A leucine in a loop, flanked by acidic neighbours, marks the site that this nanobody faces on its target, a bacterial reactive intermediate/imine deaminase. Nothing here comes from a binding experiment; every structure and outcome is computed.

The target's sequence is: MKRSVVHTDKVPPARVPLSQAIKAGDWVFASGQLGMDPRTGRLAEGGIKPETRQVCENLRAVLEAGGASLSKVVKVTIYMVDLGELMAMNEIFSSYFPKDPPARTTFQAAGLVAGARVEIEAIATVR

The starting nanobody's sequence is: EVQLLESGGGEVQPGGSLRLSCAASGFTFSAASMHWYRQAPGKQREWVSTITKRGNIYYASSVKGRFTISRDNAKNTLYLQMSSLRAEDTAVYYCAKLVVGADGRTLYFYWGQGTLVTVKP

Residues are numbered sequentially along each chain, not by an antibody scheme. Every replacement is made in the binder, and each trial starts from and is compared with the current lead, the best design so far.

Problem: In CDR3, L107 rests against the target's loop leucine, L83, while F109 makes no lasting contact. Suppose L107->V and F109->A are present. Does the nanobody become a poorer binder?

Solution: Yes, it is predicted to be poorer, and no reliable bound arrangement emerges. Valine may be too short to reach target L83, or losing the phenylalanine ring may unsettle CDR3; the two effects cannot be separated. The starting design remains the current lead.

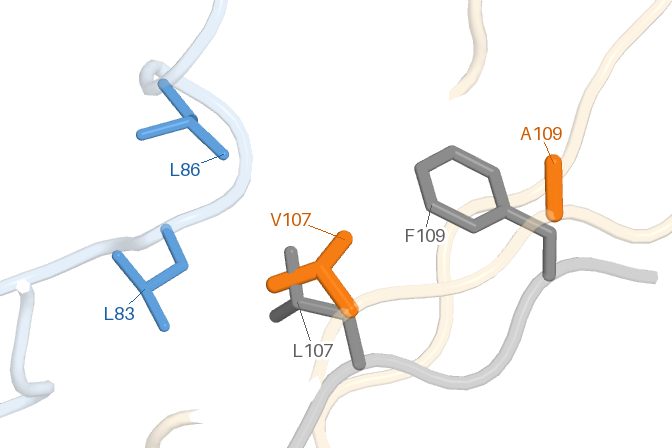
L107->V and F109->A are shown with target L83 and L86, with old side chains in gray, new ones in orange and target residues in blue. Only one of the repeated predictions is pictured each time, with dashes for its possible hydrogen bonds; only those that persist from model to model count as bonds in the text.

Problem: D103->E lengthens a CDR3 residue that has no steady partner, and L107->D replaces the leucine touching target L83. Could you check whether this version binds better than the current lead?

Solution: No, it is predicted to bind far more poorly, and is dropped. Its placement on the target is uncertain. A carboxylate is probably a bad neighbour for the nonpolar target L83, though D103->E may share the blame.

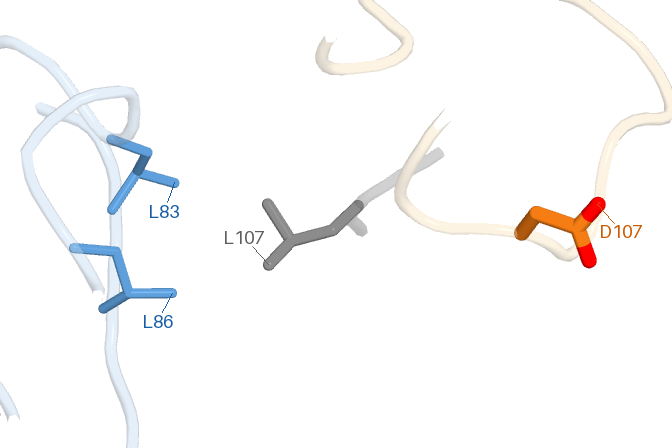
L107->D is shown with target L83 and L86, the variant laid onto the earlier design's pose.

Problem: D103->Y puts an aromatic ring where the CDR3 aspartate makes no lasting contact. Estimate whether this improves, impairs or maintains binding.

Solution: It is expected to impair binding and is not kept. The tyrosine only grazes target F107 and Q108, while binder R105 loses its contact with target F107. The ring may disturb the loop without finding a useful surface of its own.

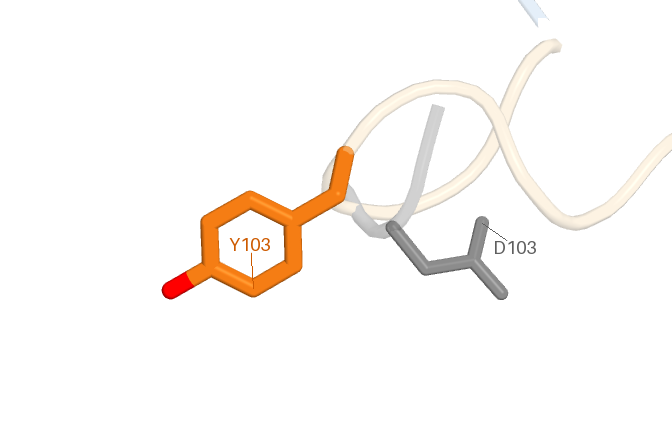
D103->Y is shown, with no target residue near enough to be drawn.

Problem: L107->W enlarges the CDR3 side chain lying against target L83. How does it rate as a modification to binding?

Solution: Harmful, by prediction, so leucine stays. Tryptophan touches target L83 and also reaches L86, so the contacts alone do not explain the loss. Its rigid bulk may fit less comfortably than leucine does.

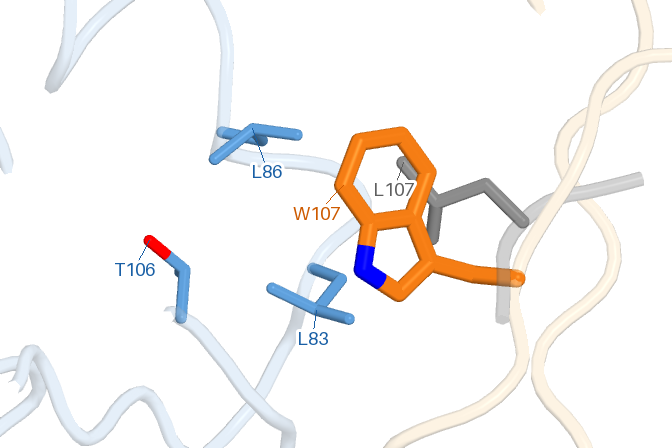
L107->W is shown with target L83, L86 and T106.

Problem: In CDR2, the backbone of Y59 hydrogen-bonds to target K49, while D103 in CDR3 has no regular partner. Would Y59->K with D103->M hurt how the binder sticks?

Solution: Yes, the pair is predicted to hurt badly, and is discarded. No dependable complex emerges. A new lysine could be repelled by target K49, or methionine could alter the CDR3 loop, but neither is tested alone.

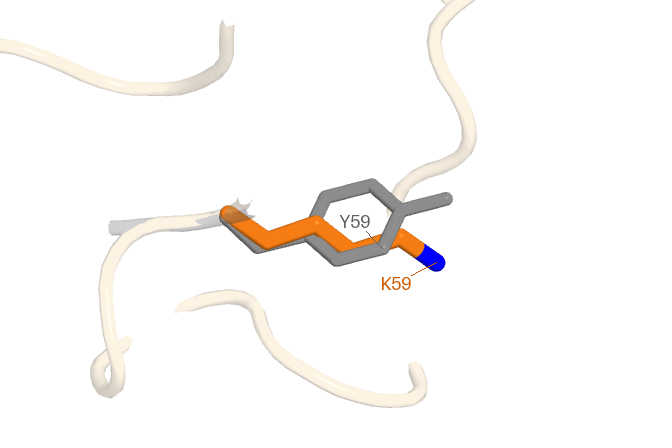
Y59->K is shown, with no target residue close enough to appear.

Problem: Y58 in CDR2 lies against target I48, E85 and A88, and hydrogen-bonds to E85 and the backbone of I48. Suppose Y58->F is present. Does binding suffer?

Solution: Yes, predicted binding is far poorer, and the current lead stands. The variant cannot be placed with confidence. Only a hydroxyl is removed, which suggests that a large ring beside target E85 is costly when it cannot satisfy the polar groups it covers.

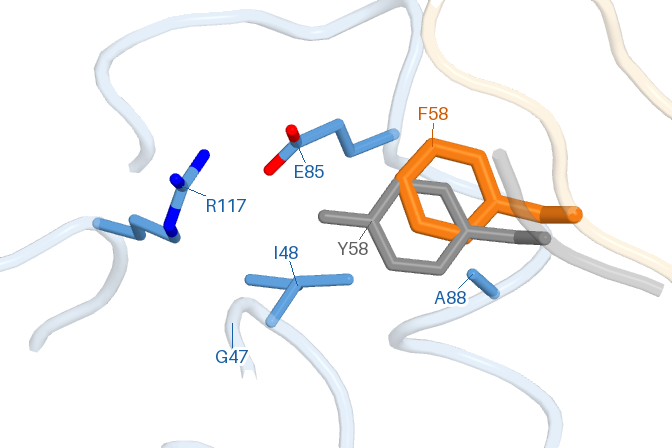
Y58->F is shown with target G47, I48, E85, A88 and R117.

Problem: Y59->F changes the CDR2 residue whose backbone bonds to target K49, and G104->Q changes the CDR3 glycine that pairs backbone to backbone with target Q108. Is this version a better binder than the current lead?

Solution: Yes, it is predicted to be better, and both replacements enter the current lead. The backbone bonds survive, and binder Q104 now also lies against target Q108 and hydrogen-bonds to it through its side chain. That added grip on the target's strand is a plausible cause, although Y59->F may contribute.

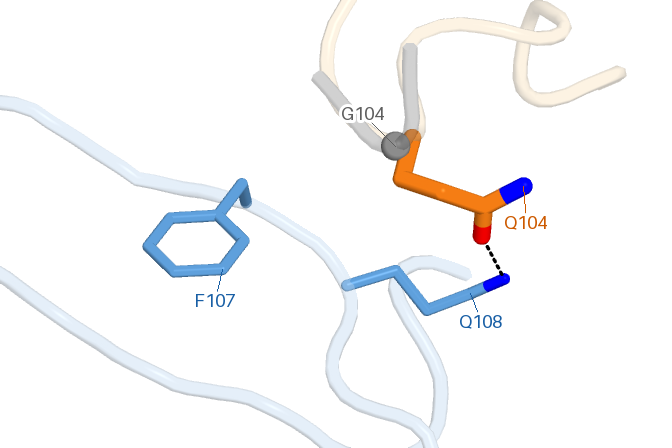
G104->Q is shown with target F107 and Q108.

Problem: N56->R replaces a CDR2 residue that brushes target E85 and R117, and Q104->G removes the side chain bonded to target Q108. Estimate whether the pair improves, impairs or maintains binding.

Solution: It impairs computed binding and is set aside. Binder R56 bonds to the backbone of target G46 and touches G47, but sits near the positive charge of target R117. Glycine keeps only the backbone bond, and binder T52 loses touch with target E85. Charge repulsion and the missing glutamine could both matter.

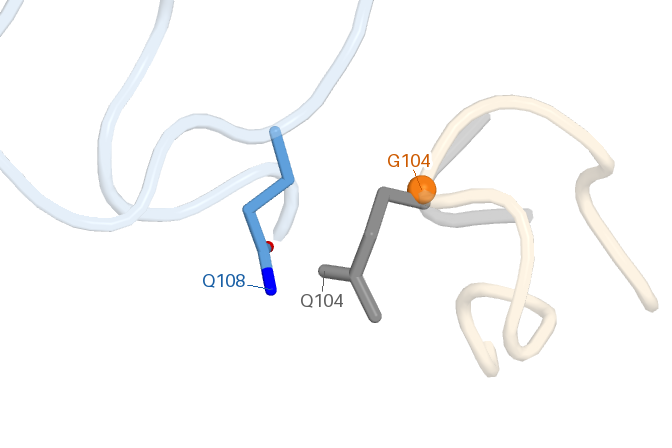
Q104->G is shown with target Q108.

Problem: T52 in CDR2 leans on target E85. Rate T52->K as a modification to binding.

Solution: Neutral, by prediction, so threonine stays. Lysine keeps that contact and forms salt bridges with target D82 and E85. The cost of stripping water from the charges and fixing a flexible side chain may cancel their attraction.

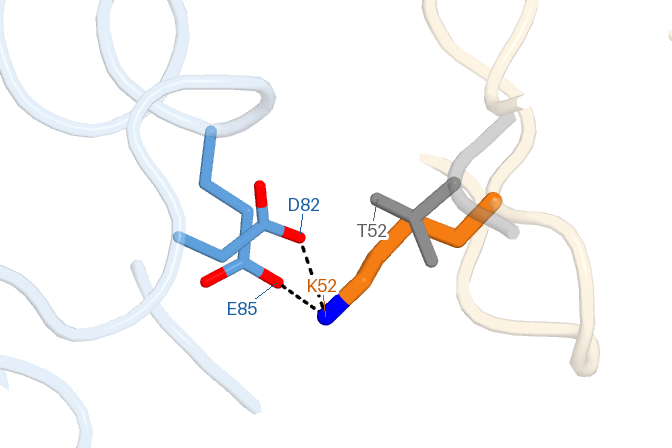
T52->K is shown with target D82 and E85.

Problem: H35 in CDR1 sits against target G84. Would H35->E hurt the binder's hold?

Solution: No, little effect is predicted, and the current lead is unchanged. Glutamate only skims target G84 and M87, and binder T52 no longer leans on target E85. The histidine's contact appears to contribute little.

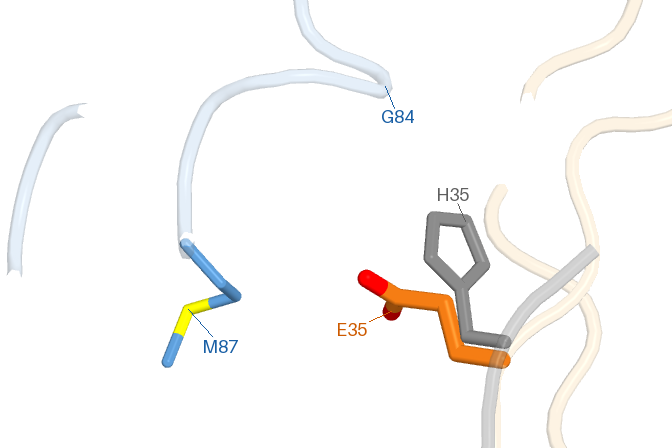
H35->E is shown with target G84 and M87.

Problem: In the current lead, Y58 covers target G47, I48, E85 and A88, with hydrogen bonds to E85 and the I48 backbone. Suppose Y58->V is present. Does the nanobody become a poorer binder?

Solution: No, it is predicted to be about as good as before, and is not adopted. Valine touches only target A88. Taken with the phenylalanine result in the earlier design, this suggests that tyrosine's hydrogen bonds mostly repay the cost of accommodating its ring, a cost that a small residue avoids.

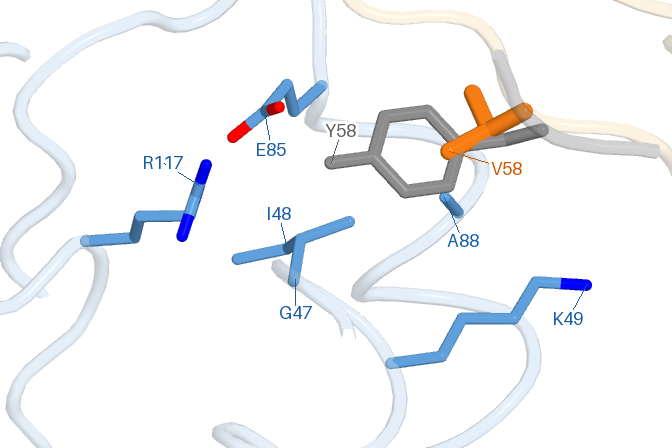
Y58->V is shown with target G47, I48, K49, E85, A88 and R117.

Problem: In CDR3, V100 touches target L83 and Q108, and Q104 holds target Q108 by backbone and side chain. Could you check whether a version with V100->F and Q104->I binds better than the current lead?

Solution: No, its modelled binding is far poorer, and it is dropped. Phenylalanine touches only target Q108, while isoleucine meets target L83 and F107 without bonding to Q108. Binder T52 parts from target E85, binder R105 from target F107, and binder Y58 loses its bond to target I48. Such scattered losses suggest that the pair shifts the whole binder.

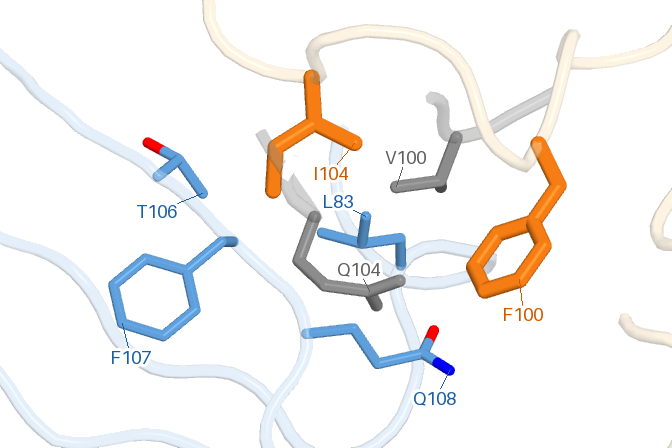
Q104->I and V100->F are shown with target L83, T106, F107 and Q108, the old binder laid onto the new pose.

Problem: Y58->N puts a small amide in place of the CDR2 ring that spans target G47, I48, E85 and A88 and bonds to I48 and E85. Estimate whether this improves, impairs or maintains binding.

Solution: It is expected to improve binding, and joins the current lead. Asparagine here touches only target A88, as valine does, so the contacts do not explain the gain. A small polar group may suit the surroundings of target E85 better than a ring or a nonpolar branch.

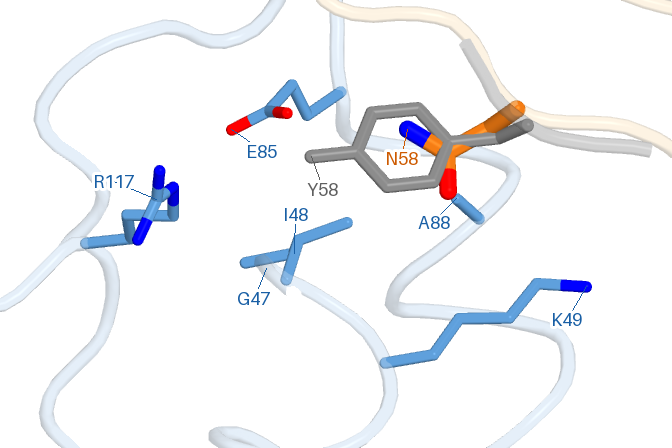
Y58->N is shown with target G47, I48, K49, E85, A88 and R117.

Problem: T50 in CDR2 makes only glancing contact with target G84. Rate T50->D as a modification to binding.

Solution: Beneficial, by prediction, and it is carried forward. Aspartate still only grazes target G84, but binder T52 now hydrogen-bonds to target D82, and binder T52 and R54 both settle against that residue. Binder H35 loses its contact with target G84. The benefit seems indirect, perhaps from reseating CDR2 on the acidic loop.

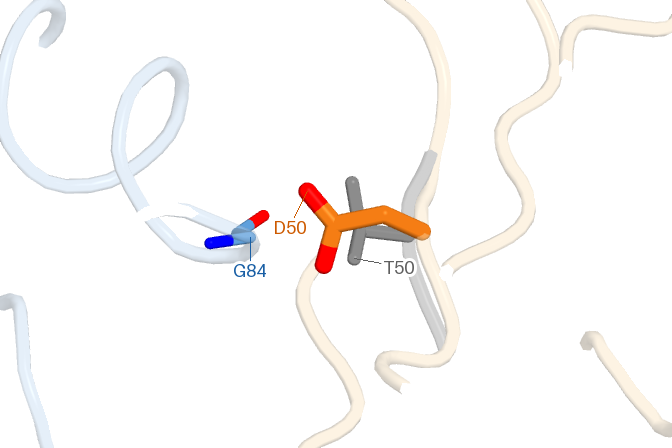
T50->D is shown with target G84.

Problem: R54 in CDR2 rests on target D82 and hydrogen-bonds to the backbone of target V81. Would R54->Y hurt how the binder sticks?

Solution: No, no real effect is expected, and arginine stays. Tyrosine keeps the contact with target D82 but lacks the bond to V81. That bond is apparently dispensable, or the ring makes up for it.

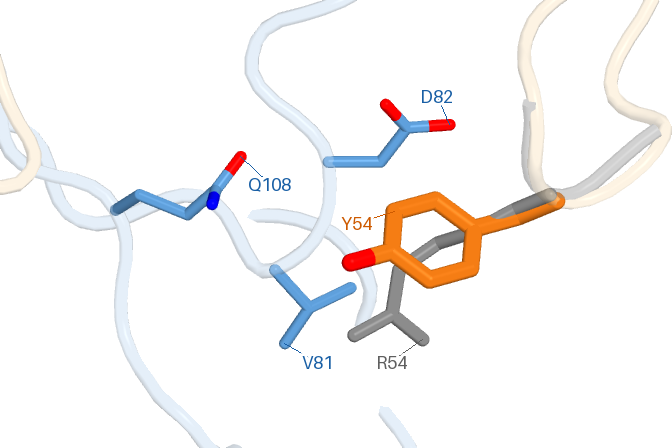
R54->Y is shown with target V81, D82 and Q108.

Problem: V100 in CDR3 nestles against target L83 and Q108. Suppose V100->S is present. Does the nanobody become a poorer binder?

Solution: Yes, a poorer one by prediction, so valine is retained. Serine finds no lasting contact, binder L98 leaves target G84, and binder Q104 loses its packing and backbone bond with target Q108. Valine probably both covers a nonpolar patch and positions the rest of the loop.

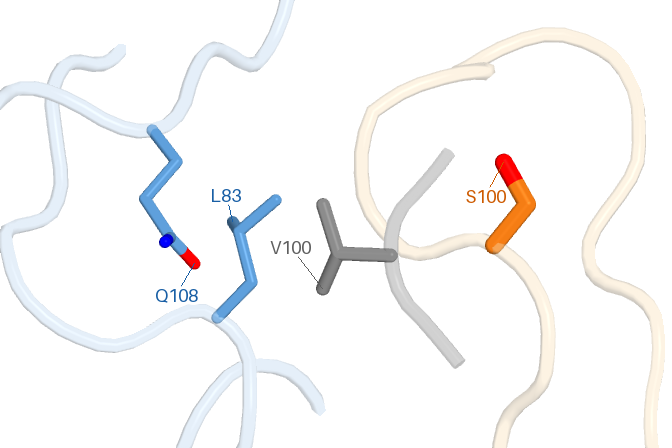
V100->S is shown with target L83 and Q108.

Problem: S33 in CDR1 just brushes target G84, while Q104 in CDR3 lies against target F107 and Q108 and hydrogen-bonds to the latter. Is a version with S33->T and Q104->I a better binder than the current lead?

Solution: No, it is predicted to be poorer, and neither replacement is kept. Threonine presses on target G84. Isoleucine retains the contact with target F107 and the backbone bond to Q108, but cannot hydrogen-bond through its side chain. Binder R54 also parts from target D82, and binder N56 loses its bonds to target D82 and E85. Either the missing amide or a nudge to CDR2 from threonine could be responsible.

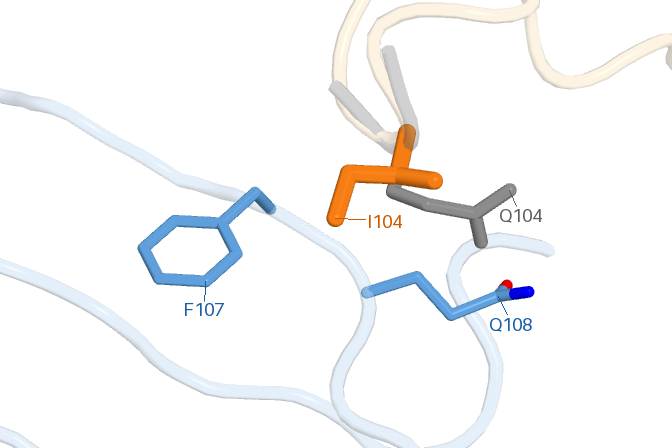
Q104->I is shown with target F107 and Q108.

Problem: In the current lead, N58 touches target A88 and hydrogen-bonds to target E85. Estimate whether N58->Y, which restores the original residue, improves, impairs or maintains binding.

Solution: It is predicted to impair binding greatly, so asparagine stays. Tyrosine again lies on target I48, E85 and A88 and bonds to I48 and E85, but binder T52 and R54 lose their hold on target D82. The ring may prevent the seating of CDR2 that appears with T50->D.

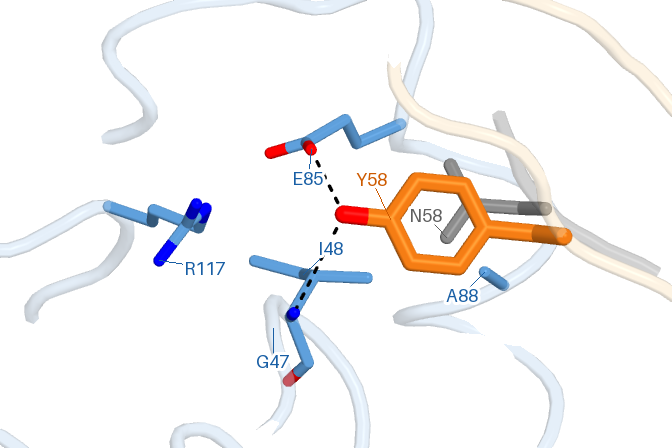
N58->Y is shown with target G47, I48, E85, A88 and R117.

The best design overall carries T50->D, Y58->N, Y59->F and G104->Q. It is predicted to bind far better than the starting nanobody, and its interface is modelled with confidence.

Its sequence is: EVQLLESGGGEVQPGGSLRLSCAASGFTFSAASMHWYRQAPGKQREWVSDITKRGNINFASSVKGRFTISRDNAKNTLYLQMSSLRAEDTAVYYCAKLVVGADQRTLYFYWGQGTLVTVKP

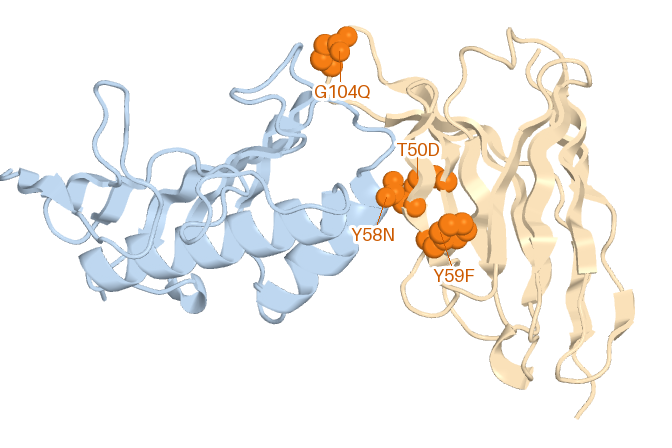
The whole final complex is shown with the target in pale blue, the binder in pale orange and the side chains that differ from the start as orange spheres.

The predictions favor a binder that meets the target's acidic loop with a polar CDR2. Binder T52 and N56 hydrogen-bond to target D82, binder N56 and N58 bond to target E85, and aspartate at position 50 seems to help indirectly. Position 58 does best with a small amide, while 52 tolerates lysine and 54 tolerates tyrosine in the designs where they are tried. Alongside, binder W47 covers target M87 and A88, and the backbones of binder F59 and S61 bond to target K49 and E91 respectively.

In CDR3, the predictions favor moderately sized nonpolar side chains against target L83, namely valine at 100 and leucine at 107. They also favor designs with glutamine at 104, which grips target Q108 while binder R105 rests on target F107, although position 104 is never changed alone. They argue against an aromatic ring at binder position 58, serine at 100, tyrosine at 103 and tryptophan at 107. Less certainly, because the evidence comes from paired replacements, they also argue against an acid beside target L83 or a positive charge beside target R117.